Target, a phage-related protein from Micrococcales: MRDVDIRAALIAGIRREHPDSTENRVWSELAVVLGASRVDVCLVNDTLTGWEIKSPRDNFDRLDAQIRHYDQVLDFAHIVVTSKDIQRARARVPARWGIVEAIEQDGVVSLRRRRQARRNRRVDPLSLAQLLWRNEAMDELGTRGVRGSWSKATRWDLWDALVAALTVEELRAAVRGRLKARPAREADRPYKQDGATLPQRAT

Starting nanobody binder, numbered sequentially along the chain: QLQLVESGGGLVQAGGSLRLSCTASGSAYLMGWFRQGPGKEREFVAYINLGSGNTYYADSVKGRFTISRDNAKNTLYLQMNSLKSEDTAVYYCAAVSRELGYRRVWGKGTRVTVSS

The two are predicted to dock like this:
């Protein structure tokens, strides 16, 4: 059972449970904590939910770092493992994390929830702010009347301003709104110029 | 644990001045002021980055309000000049600490009333 098969089954299941594409957006490979980790699959709606896929070929060596980074931004987090790794996953992830079992039968991968995720109440405001593109950060600050020389500001200046001026709930809402509104996935870039998205085309 | 104690609120005539103070009981990397007027949501007023010393203001107060600090006393000030009736609000000190995971801590607030 390969990562791509588990990923395809997971995305199909998410879309089946959340069919309204105007309210729900699936993100693959969301970079978090300035690219220190990438979340395999995310669902963006009124929350930010993520899944880490550990295929049979994967080791768990980076999982502790992934847990820390995912918990800085995600409202709900899950690990997706095959049956042989269920107890290993249960021992390694926090009780708050959901556990999903990937089962292959007759060449078909299906998913079974083994543990429900619980809401993370300790997301990190700076890590949330860092999910915004430069132009998105400037727009959010402008909406709130925060004055600065943003066209010449560093990204750190913009992130500090967001953390200073927005509540965590405002940051969560801004991040979700911007992630849902971004252009197609393979066209997404960390930077924008003059309101245009440098090669942003899909999803 | 980081705690914030504000003082300096009161009644003042339009065109007058007040200085608010906020004493912190710990380290912070950003400190600032918010306000909440009658029937309104809490809004940003000003902040200072305590490392760089850079200051930032809401458009509605720029040129009239000045944020400053006294590091020896671990105290933040907001000098409010040319006060308007629109400045009537409860003013809250706020601080962001890296040790608390960049979470904002609030003071209890101090009331400022600007009469015409």
């Amino acid at each position: 059972m390969r990562d791509v098969d588990i990923r395809a089954a997971l995305i199909a299941g998410i879309r089946r449970e959340h069919p309204d594409s105007t309210e729900n957006r699936v993100w693959s490979e969301l970079a978090v904590v300035l690219g220190a980790s990438r979340v395999d699959v995310c669902l963006v709606n009124d929350t930010l939910t993520g899944w880490e896929i550990k295929s049979p070929r994967d080791n768990f060596d980076r999982l502790d770092a992934q847990i820390r980074h995912y918990d800085q931004v995600l409202d709900f987090a899950h690990i997706v493992v095959t049956s042989k790794d269920i107890q290993r996953a249960r021992a390694r992830v926090p009780a708050r994390w959901g556990i999903v079992e990937a089962i292959e039968q007759d060449g078909v991968v299906s998913l079974r929830r083994r543990r429900q995720a619980r809401r993370n109440r300790r997301v990190d405001p700076l890590s949330l702010a860092q999910l915004l593109w430069r132009n998105e950060a400037m727009d959010e600050l402008g909406t709130r009347g925060v004055r600065g020389s943003w066209s010449k500001a560093t990204r750190w200046d913009l992130w500090d301003a967001l953390v200073a001026a927005l509540t965590v709930e405002e940051l969560r809402a801004a991040v979700r709104g911007r992630l849902k509104a971004r252009p197609a996935r393979e066209a997404d870039r960390p930077y924008k110029q003059d309101g245009a998205t440098l090669p942003q085309r899909a999803t | 644990q980081l705690q914030l104690v504000e003082s300096g609120g009161g009644l003042v005539q339009a065109g007058g001045s007040l200085r608010l103070s906020c004493t912190a009981s710990g380290s912070a990397y950003l400190m600032g002021w918010f306000r909440q007027g009658p029937g309104k949501e809490r809004e940003f007023v000003a902040y200072i980055n305590l490392g760089s010393g850079n200051t930032y203001y809401a458009d509605s107060v720029k040129g009239r309000f000045t944020i400053s600090r006294d590091n020896a006393k671990n105290t933040l000030y907001l000098q409010m000049n040319s006060l308007k009736s629109e400045d009537t609000a409860v003013y809250y000190c706020a601080a962001v600490s890296r040790e608390l995971g960049y979470r904002r801590v609030w003071g209890k607030g101090t009331r400022v009333t600007v009469s015409s």

All structures and effects on binding described here come from computational prediction, with none measured in the laboratory.

## Round 1: G101A

G101A, in the binder's CDR3 loop, is predicted to be tolerated, scoring about level with the starting design. Alanine, like glycine, only grazes target D124 and P125, so the added methyl group appears to fit without contributing anything. The starting design remains the current lead.

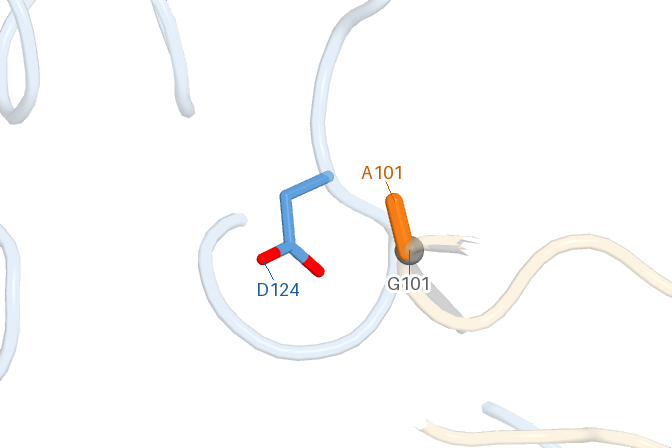
G101A beside target D124, with the old side chain in gray, the new one in orange and target residues in blue. Throughout, dashed lines are the polar contacts of just the one model drawn; the text counts only contacts that most of the models share.

## Round 2: R103Y

The CDR3 replacement R103Y outperforms the current lead in silico. Arginine places its positive charge close to that of target R122. Tyrosine keeps the hydrogen bond to the target's V123 backbone and settles against R122, V123, P125 and V168. Elsewhere, binder L100 gains a backbone hydrogen bond to target R122, while binder R104 loses its bond to target V163. Relief of repulsion and a broader contact surface probably explain the gain, and R103Y is carried forward.

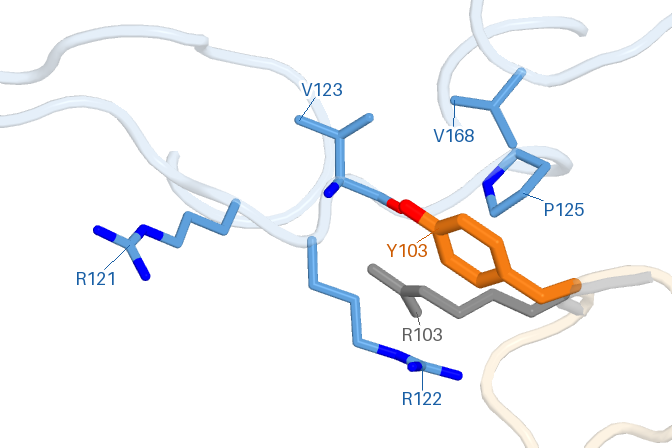
R103Y among target R121, R122, V123, P125 and V168.

## Round 3: T55L

With T55L, in the CDR2 region, the binder scores below the current lead. Neither side chain touches the target consistently, so local contacts do not explain the result. The differences appear in CDR3: binder L100 and Y103 lose contact with target R122, and Y103 loses its hydrogen bond to target V123, although binder R104 recovers its bond to target V163. Threonine stays.

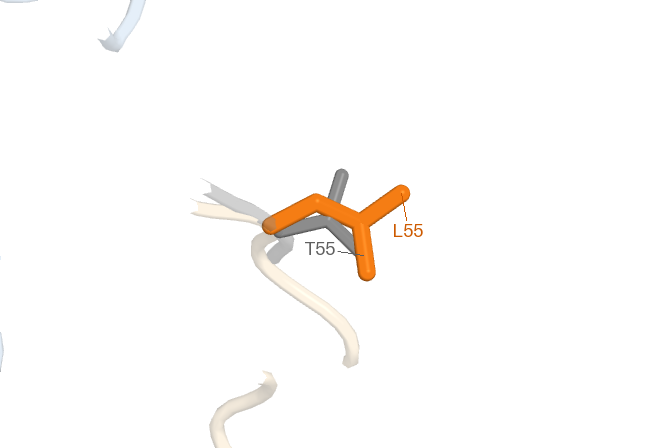
T55L, with no target residue near enough to be drawn.

## Round 4: R104K

R104K is predicted to be advantageous and enters the current lead. The binder's arginine hydrogen-bonds to the backbone of target A164 and L166, at the end of a helix. Lysine keeps both bonds, adds one to V163 and rests against A164, while the bond from binder L100 to target R122 disappears. Backbone carbonyls left unpaired at a helix end suit a positive donor, and the compact ammonium group of lysine may fit these better than the flat guanidinium of arginine.

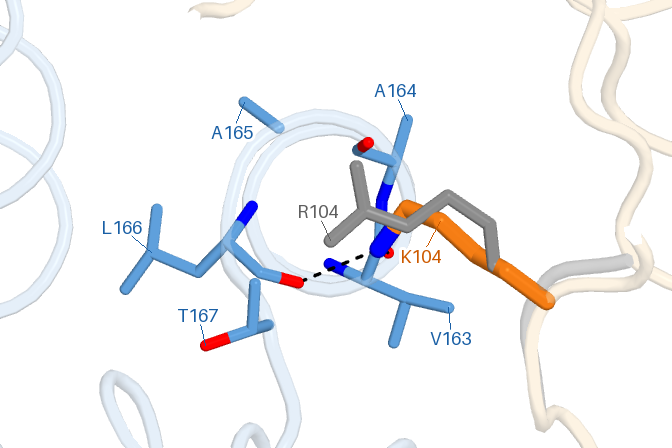
R104K alongside target V163, A164, A165, L166 and T167.

## Round 5: G101L

G101L underperforms the current lead in silico by a wide margin and is discarded. Where the binder's glycine skims target D124 and P125, leucine leans on R122. A hydrogen bond also appears between binder N54 and target D157. These added contacts do not account for the decline, but a bulky side chain may disturb the shape of CDR3 in a way that alanine does not.

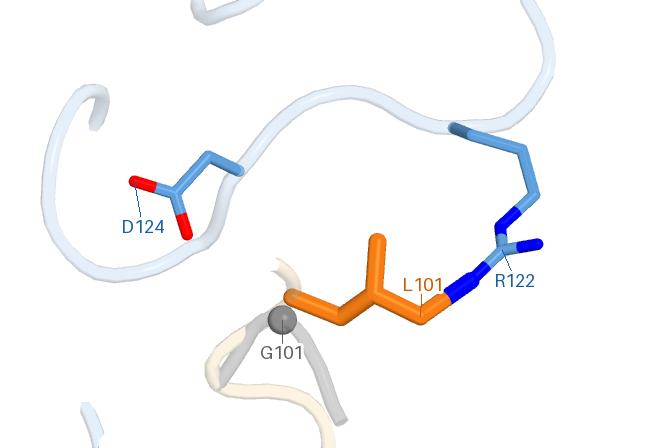
G101L near target R122 and D124.

## Round 6: K104W

The replacement K104W is predicted to be severely damaging. The binder's lysine bonds to the backbone of target V163, A164 and L166, whereas the tryptophan variant cannot be placed reliably on the target. A large, neutral indole is presumably unable to serve the same cluster of carbonyls. The current lead keeps K104.

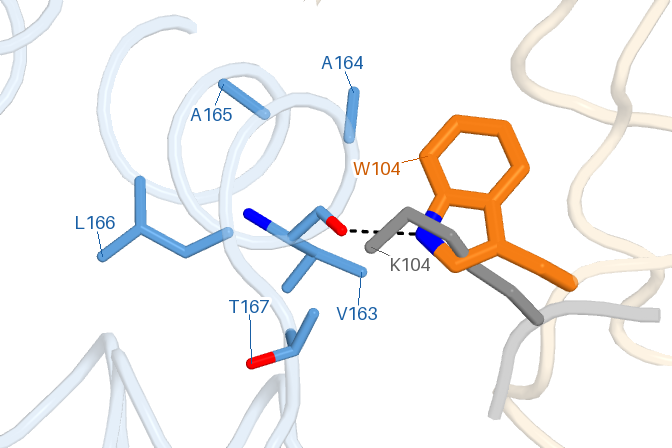
K104W with the target segment from V163 to T167.

## Round 7: N49K

In CDR2, N49K scores about the same as the current lead and is not adopted. Asparagine hydrogen-bonds to target D160, while lysine lies along D160 and forms salt bridges with both it and D157. Meanwhile, binder L30 and Y56 lose contact with target V163 and G148, respectively, and binder Y47 loses its hydrogen bond to the target's A161 backbone. A positive charge suits this acidic helix face, but the surrounding losses may cancel the benefit.

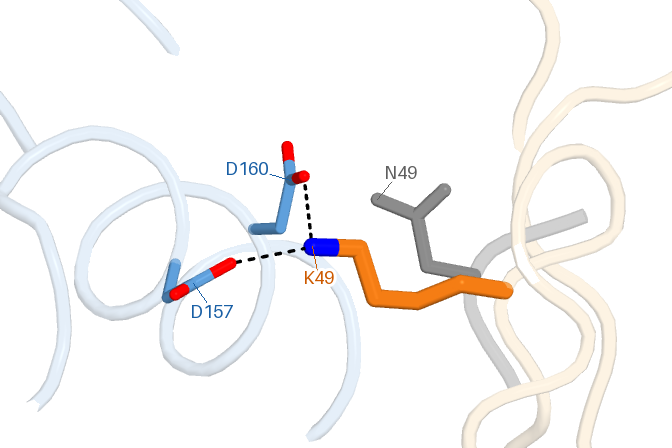
N49K next to target D157 and D160.

## Round 8: Y102F/Y103P

The binder carrying Y102F/Y103P scores far below the current lead, and both tyrosines stay. At position 102, contact shifts from target P125 and L126 to D124 and L126. Proline at 103 gives up the hydrogen bond to target V123 and the contacts with V123, P125 and V168, and binder K104 no longer rests against target A164. Proline removes the aromatic ring and restricts the backbone, which offers a plausible explanation, although the two replacements cannot be separated here.

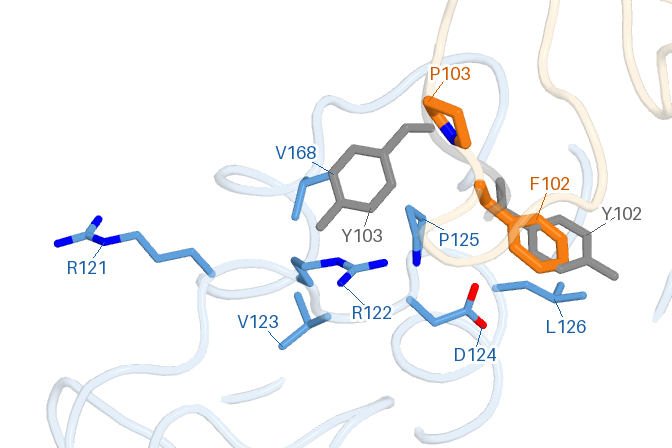
Y102F/Y103P with target residues R121 to L126 and V168.

## Round 9: N49Y

N49Y proves strongly damaging in the prediction and is dropped. The binder's asparagine hydrogen-bonds to target D160, but the tyrosine variant yields no dependable binding geometry. Because the long, flexible lysine is tolerated here, the difficulty may be the rigid bulk of a ring against the target helix.

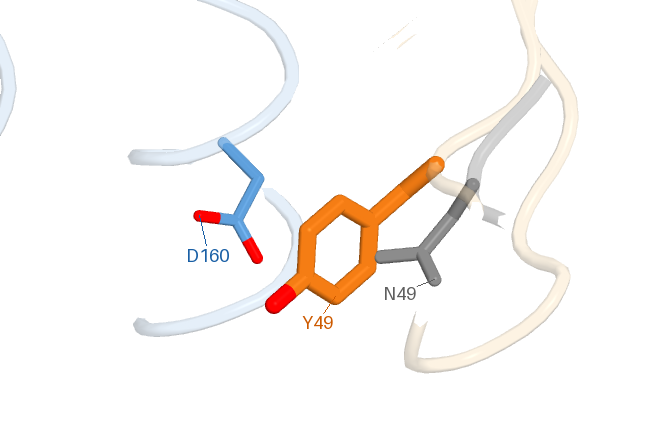
N49Y beside target D160.

## Round 10: L30V

The CDR1 replacement L30V falls far short of the current lead in silico. Leucine lies across target D160, V163 and A164 on one helix face, while valine makes only glancing contact with A164. Valine is also hydrophobic, but it is shorter and branches closer to the backbone, so it probably lacks the necessary reach. L30 is retained.

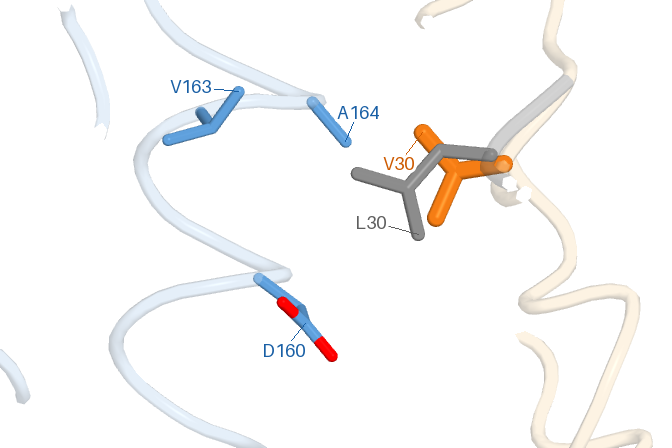
L30V opposite target D160, V163 and A164.

## Round 11: V96N/Y102N

V96N/Y102N scores above the current lead, and both CDR3 replacements are carried forward. Binder position 96 goes from firm to faint contact with target V163. Asparagine at 102 stays against target P125 and L126, as tyrosine does, and adds a hydrogen bond to D124, whose carboxylate is a natural partner for an amide donor.

The interface also shifts elsewhere. Binder N54 gains a hydrogen bond to target D157, and binder Y56 meets target A161. In exchange, binder Y29 loses its bond to target D160, and binder Y47 loses its contacts with A161. The D124 bond may contribute to the gain, but neither replacement is tested alone.

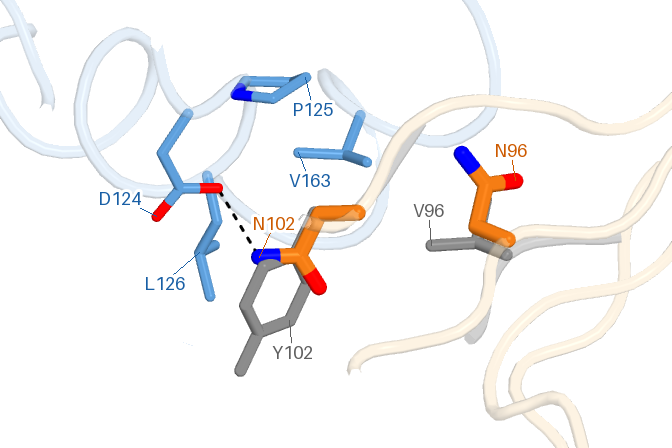
V96N/Y102N with target D124, P125, L126 and V163.

## Round 12: G101T

G101T is predicted to be highly damaging, so glycine remains. Like leucine, threonine trades light contact with target D124 and P125 for contact with R122. Binder Y103 also loses its close fit against target V123 and P125. Taken with the alanine and leucine results, this suggests that the loop accommodates only a very small residue at 101.

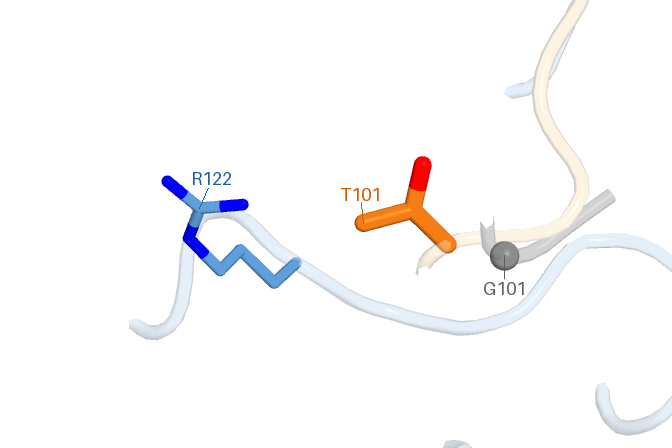
G101T close to target R122.

## Round 13: N49D/Y56F

In silico, N49D/Y56F greatly underperforms the current lead and is not kept. In the current lead, binder N49 hydrogen-bonds to target D160, and binder Y56 covers target W150, A161 and A164. The variant has no reliable placement from which to read contacts. Aspartate would bring a negative charge toward the target's acidic D157 and D160, and phenylalanine lacks the tyrosine hydroxyl. Repulsion is a reasonable inference, but either change could contribute.

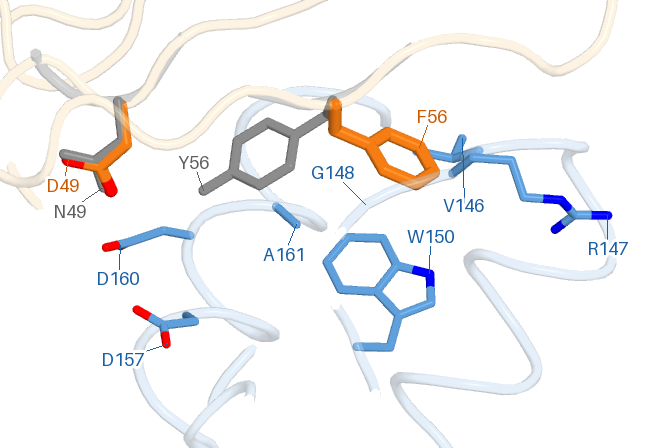
N49D/Y56F superimposed on the current lead's pose, with target residues including W150, D157, D160 and A161.

## Round 14: N96Q/Y103K

The pair N96Q/Y103K scores far below the current lead, which is unchanged. The longer glutamine forms a hydrogen bond to the backbone of target V163, which asparagine only brushes. Lysine at 103, however, merely skirts target R121, R122 and V123, giving up the tyrosine's bond to V123 and its broad contact with R122, V123, P125 and V168. A penalty for returning positive charge to this basic patch would agree with round 2, although a cost from glutamine cannot be excluded.

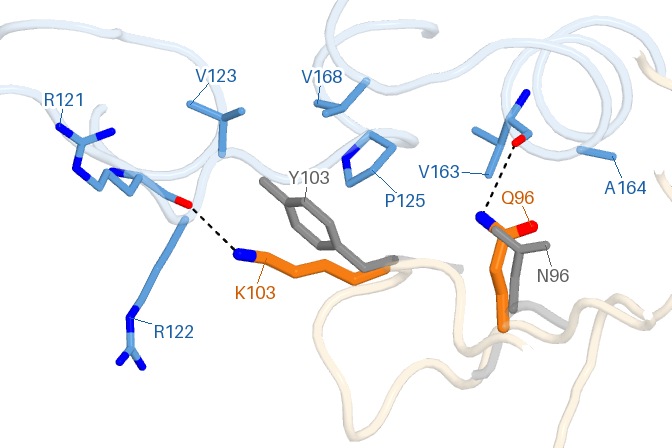
N96Q/Y103K with target R121, R122, V123, P125, V163, A164 and V168.

## Round 15: K104L

For K104L, the predicted damage is large, and lysine is kept. As with tryptophan, the variant finds no well-defined position on the target. The leucine side chain cannot donate the hydrogen bonds that binder K104 makes to target V163, A164 and L166. Since leucine is much smaller than tryptophan, the missing charged donor is a likelier common cause than bulk.

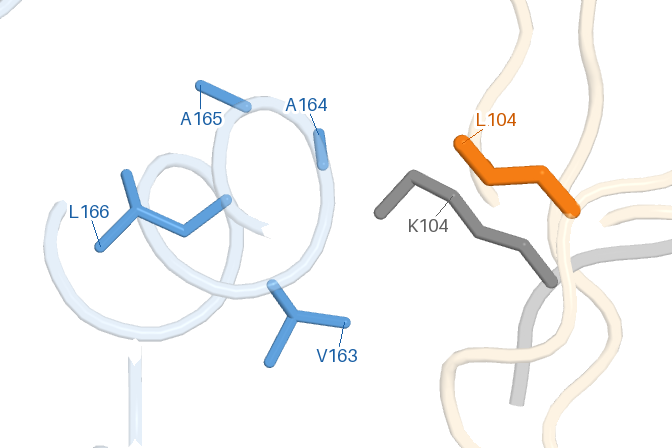
K104L alongside target V163, A164, A165 and L166.

## Round 16: L30N

L30N underperforms the current lead in silico and is set aside. The binder's leucine sits against target V163 and A164, whereas asparagine hardly reaches D160 and A164. Binder K104 gains close contact with target A164, apparently without making up the difference. As with valine, a shorter side chain seems to cover this nonpolar patch poorly.

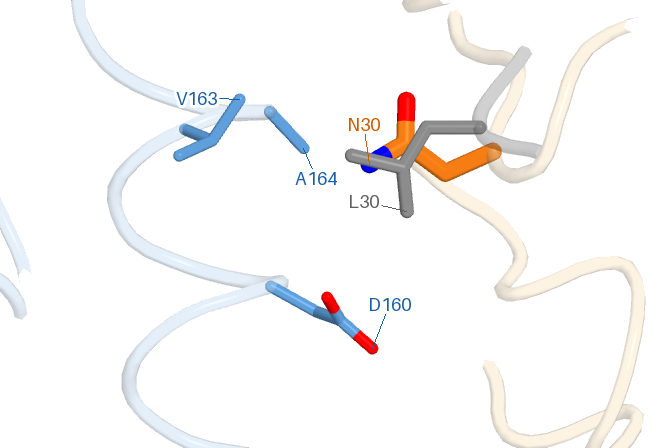
L30N near target D160, V163 and A164.

## Round 17: Y47V

Y47V, at the edge of CDR2, scores far below the current lead and is not adopted. Both side chains touch target A164, so the contacts leave the decline unexplained. The larger ring may fill space or support neighboring binder residues in a way that valine cannot.

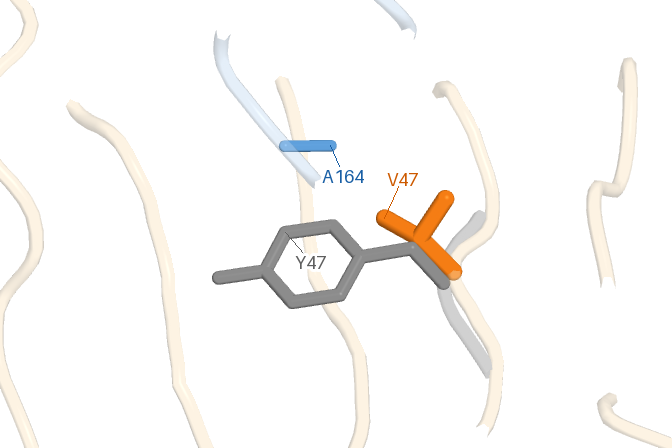
Y47V beside target A164.

## Final design and target preferences

The best design is the lead from round 11, V96N/Y102N/R103Y/R104K. It scores far above the starting nanobody, and its interface is predicted with confidence.

Final sequence: QLQLVESGGGLVQAGGSLRLSCTASGSAYLMGWFRQGPGKEREFVAYINLGSGNTYYADSVKGRFTISRDNAKNTLYLQMNSLKSEDTAVYYCAANSRELGNYKVWGKGTRVTVSS

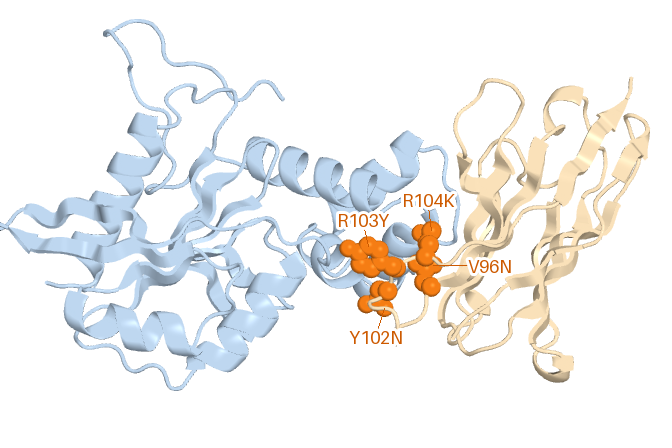
The final complex, with the target in pale blue, the binder in pale orange and side chains that differ from the start as orange spheres.

In CDR3, the predictions favor lysine at 104 to bond with the backbone of target V163, A164 and L166, and tyrosine at 103 to cover target R122, V123, P125 and V168. They also favor asparagine at 102, facing target D124, at least when paired with asparagine at 96. Position 101 is best kept as glycine or alanine.

Along the target helix, the predictions favor the reach of binder L30 toward V163 and A164, tyrosine at 47, and a donor such as asparagine or lysine at 49 opposite target D160. Binder N54 bonds to target D157, and binder Y56 covers target W150, A161 and A164. Binder F44, Y57, D59 and K62 engage the target loop from G145 to R147 through nonpolar contact, backbone hydrogen bonds and a D59 salt bridge to R147, although replacements there are untested.

The predictions disfavor hydrophobic residues at binder position 104, positive charge at 103, side chains larger than alanine at 101, shorter ones at 30 or 47, and an aromatic ring at 49. Proline at 103 and aspartate at 49 also look unfavorable, on the weaker evidence of paired replacements.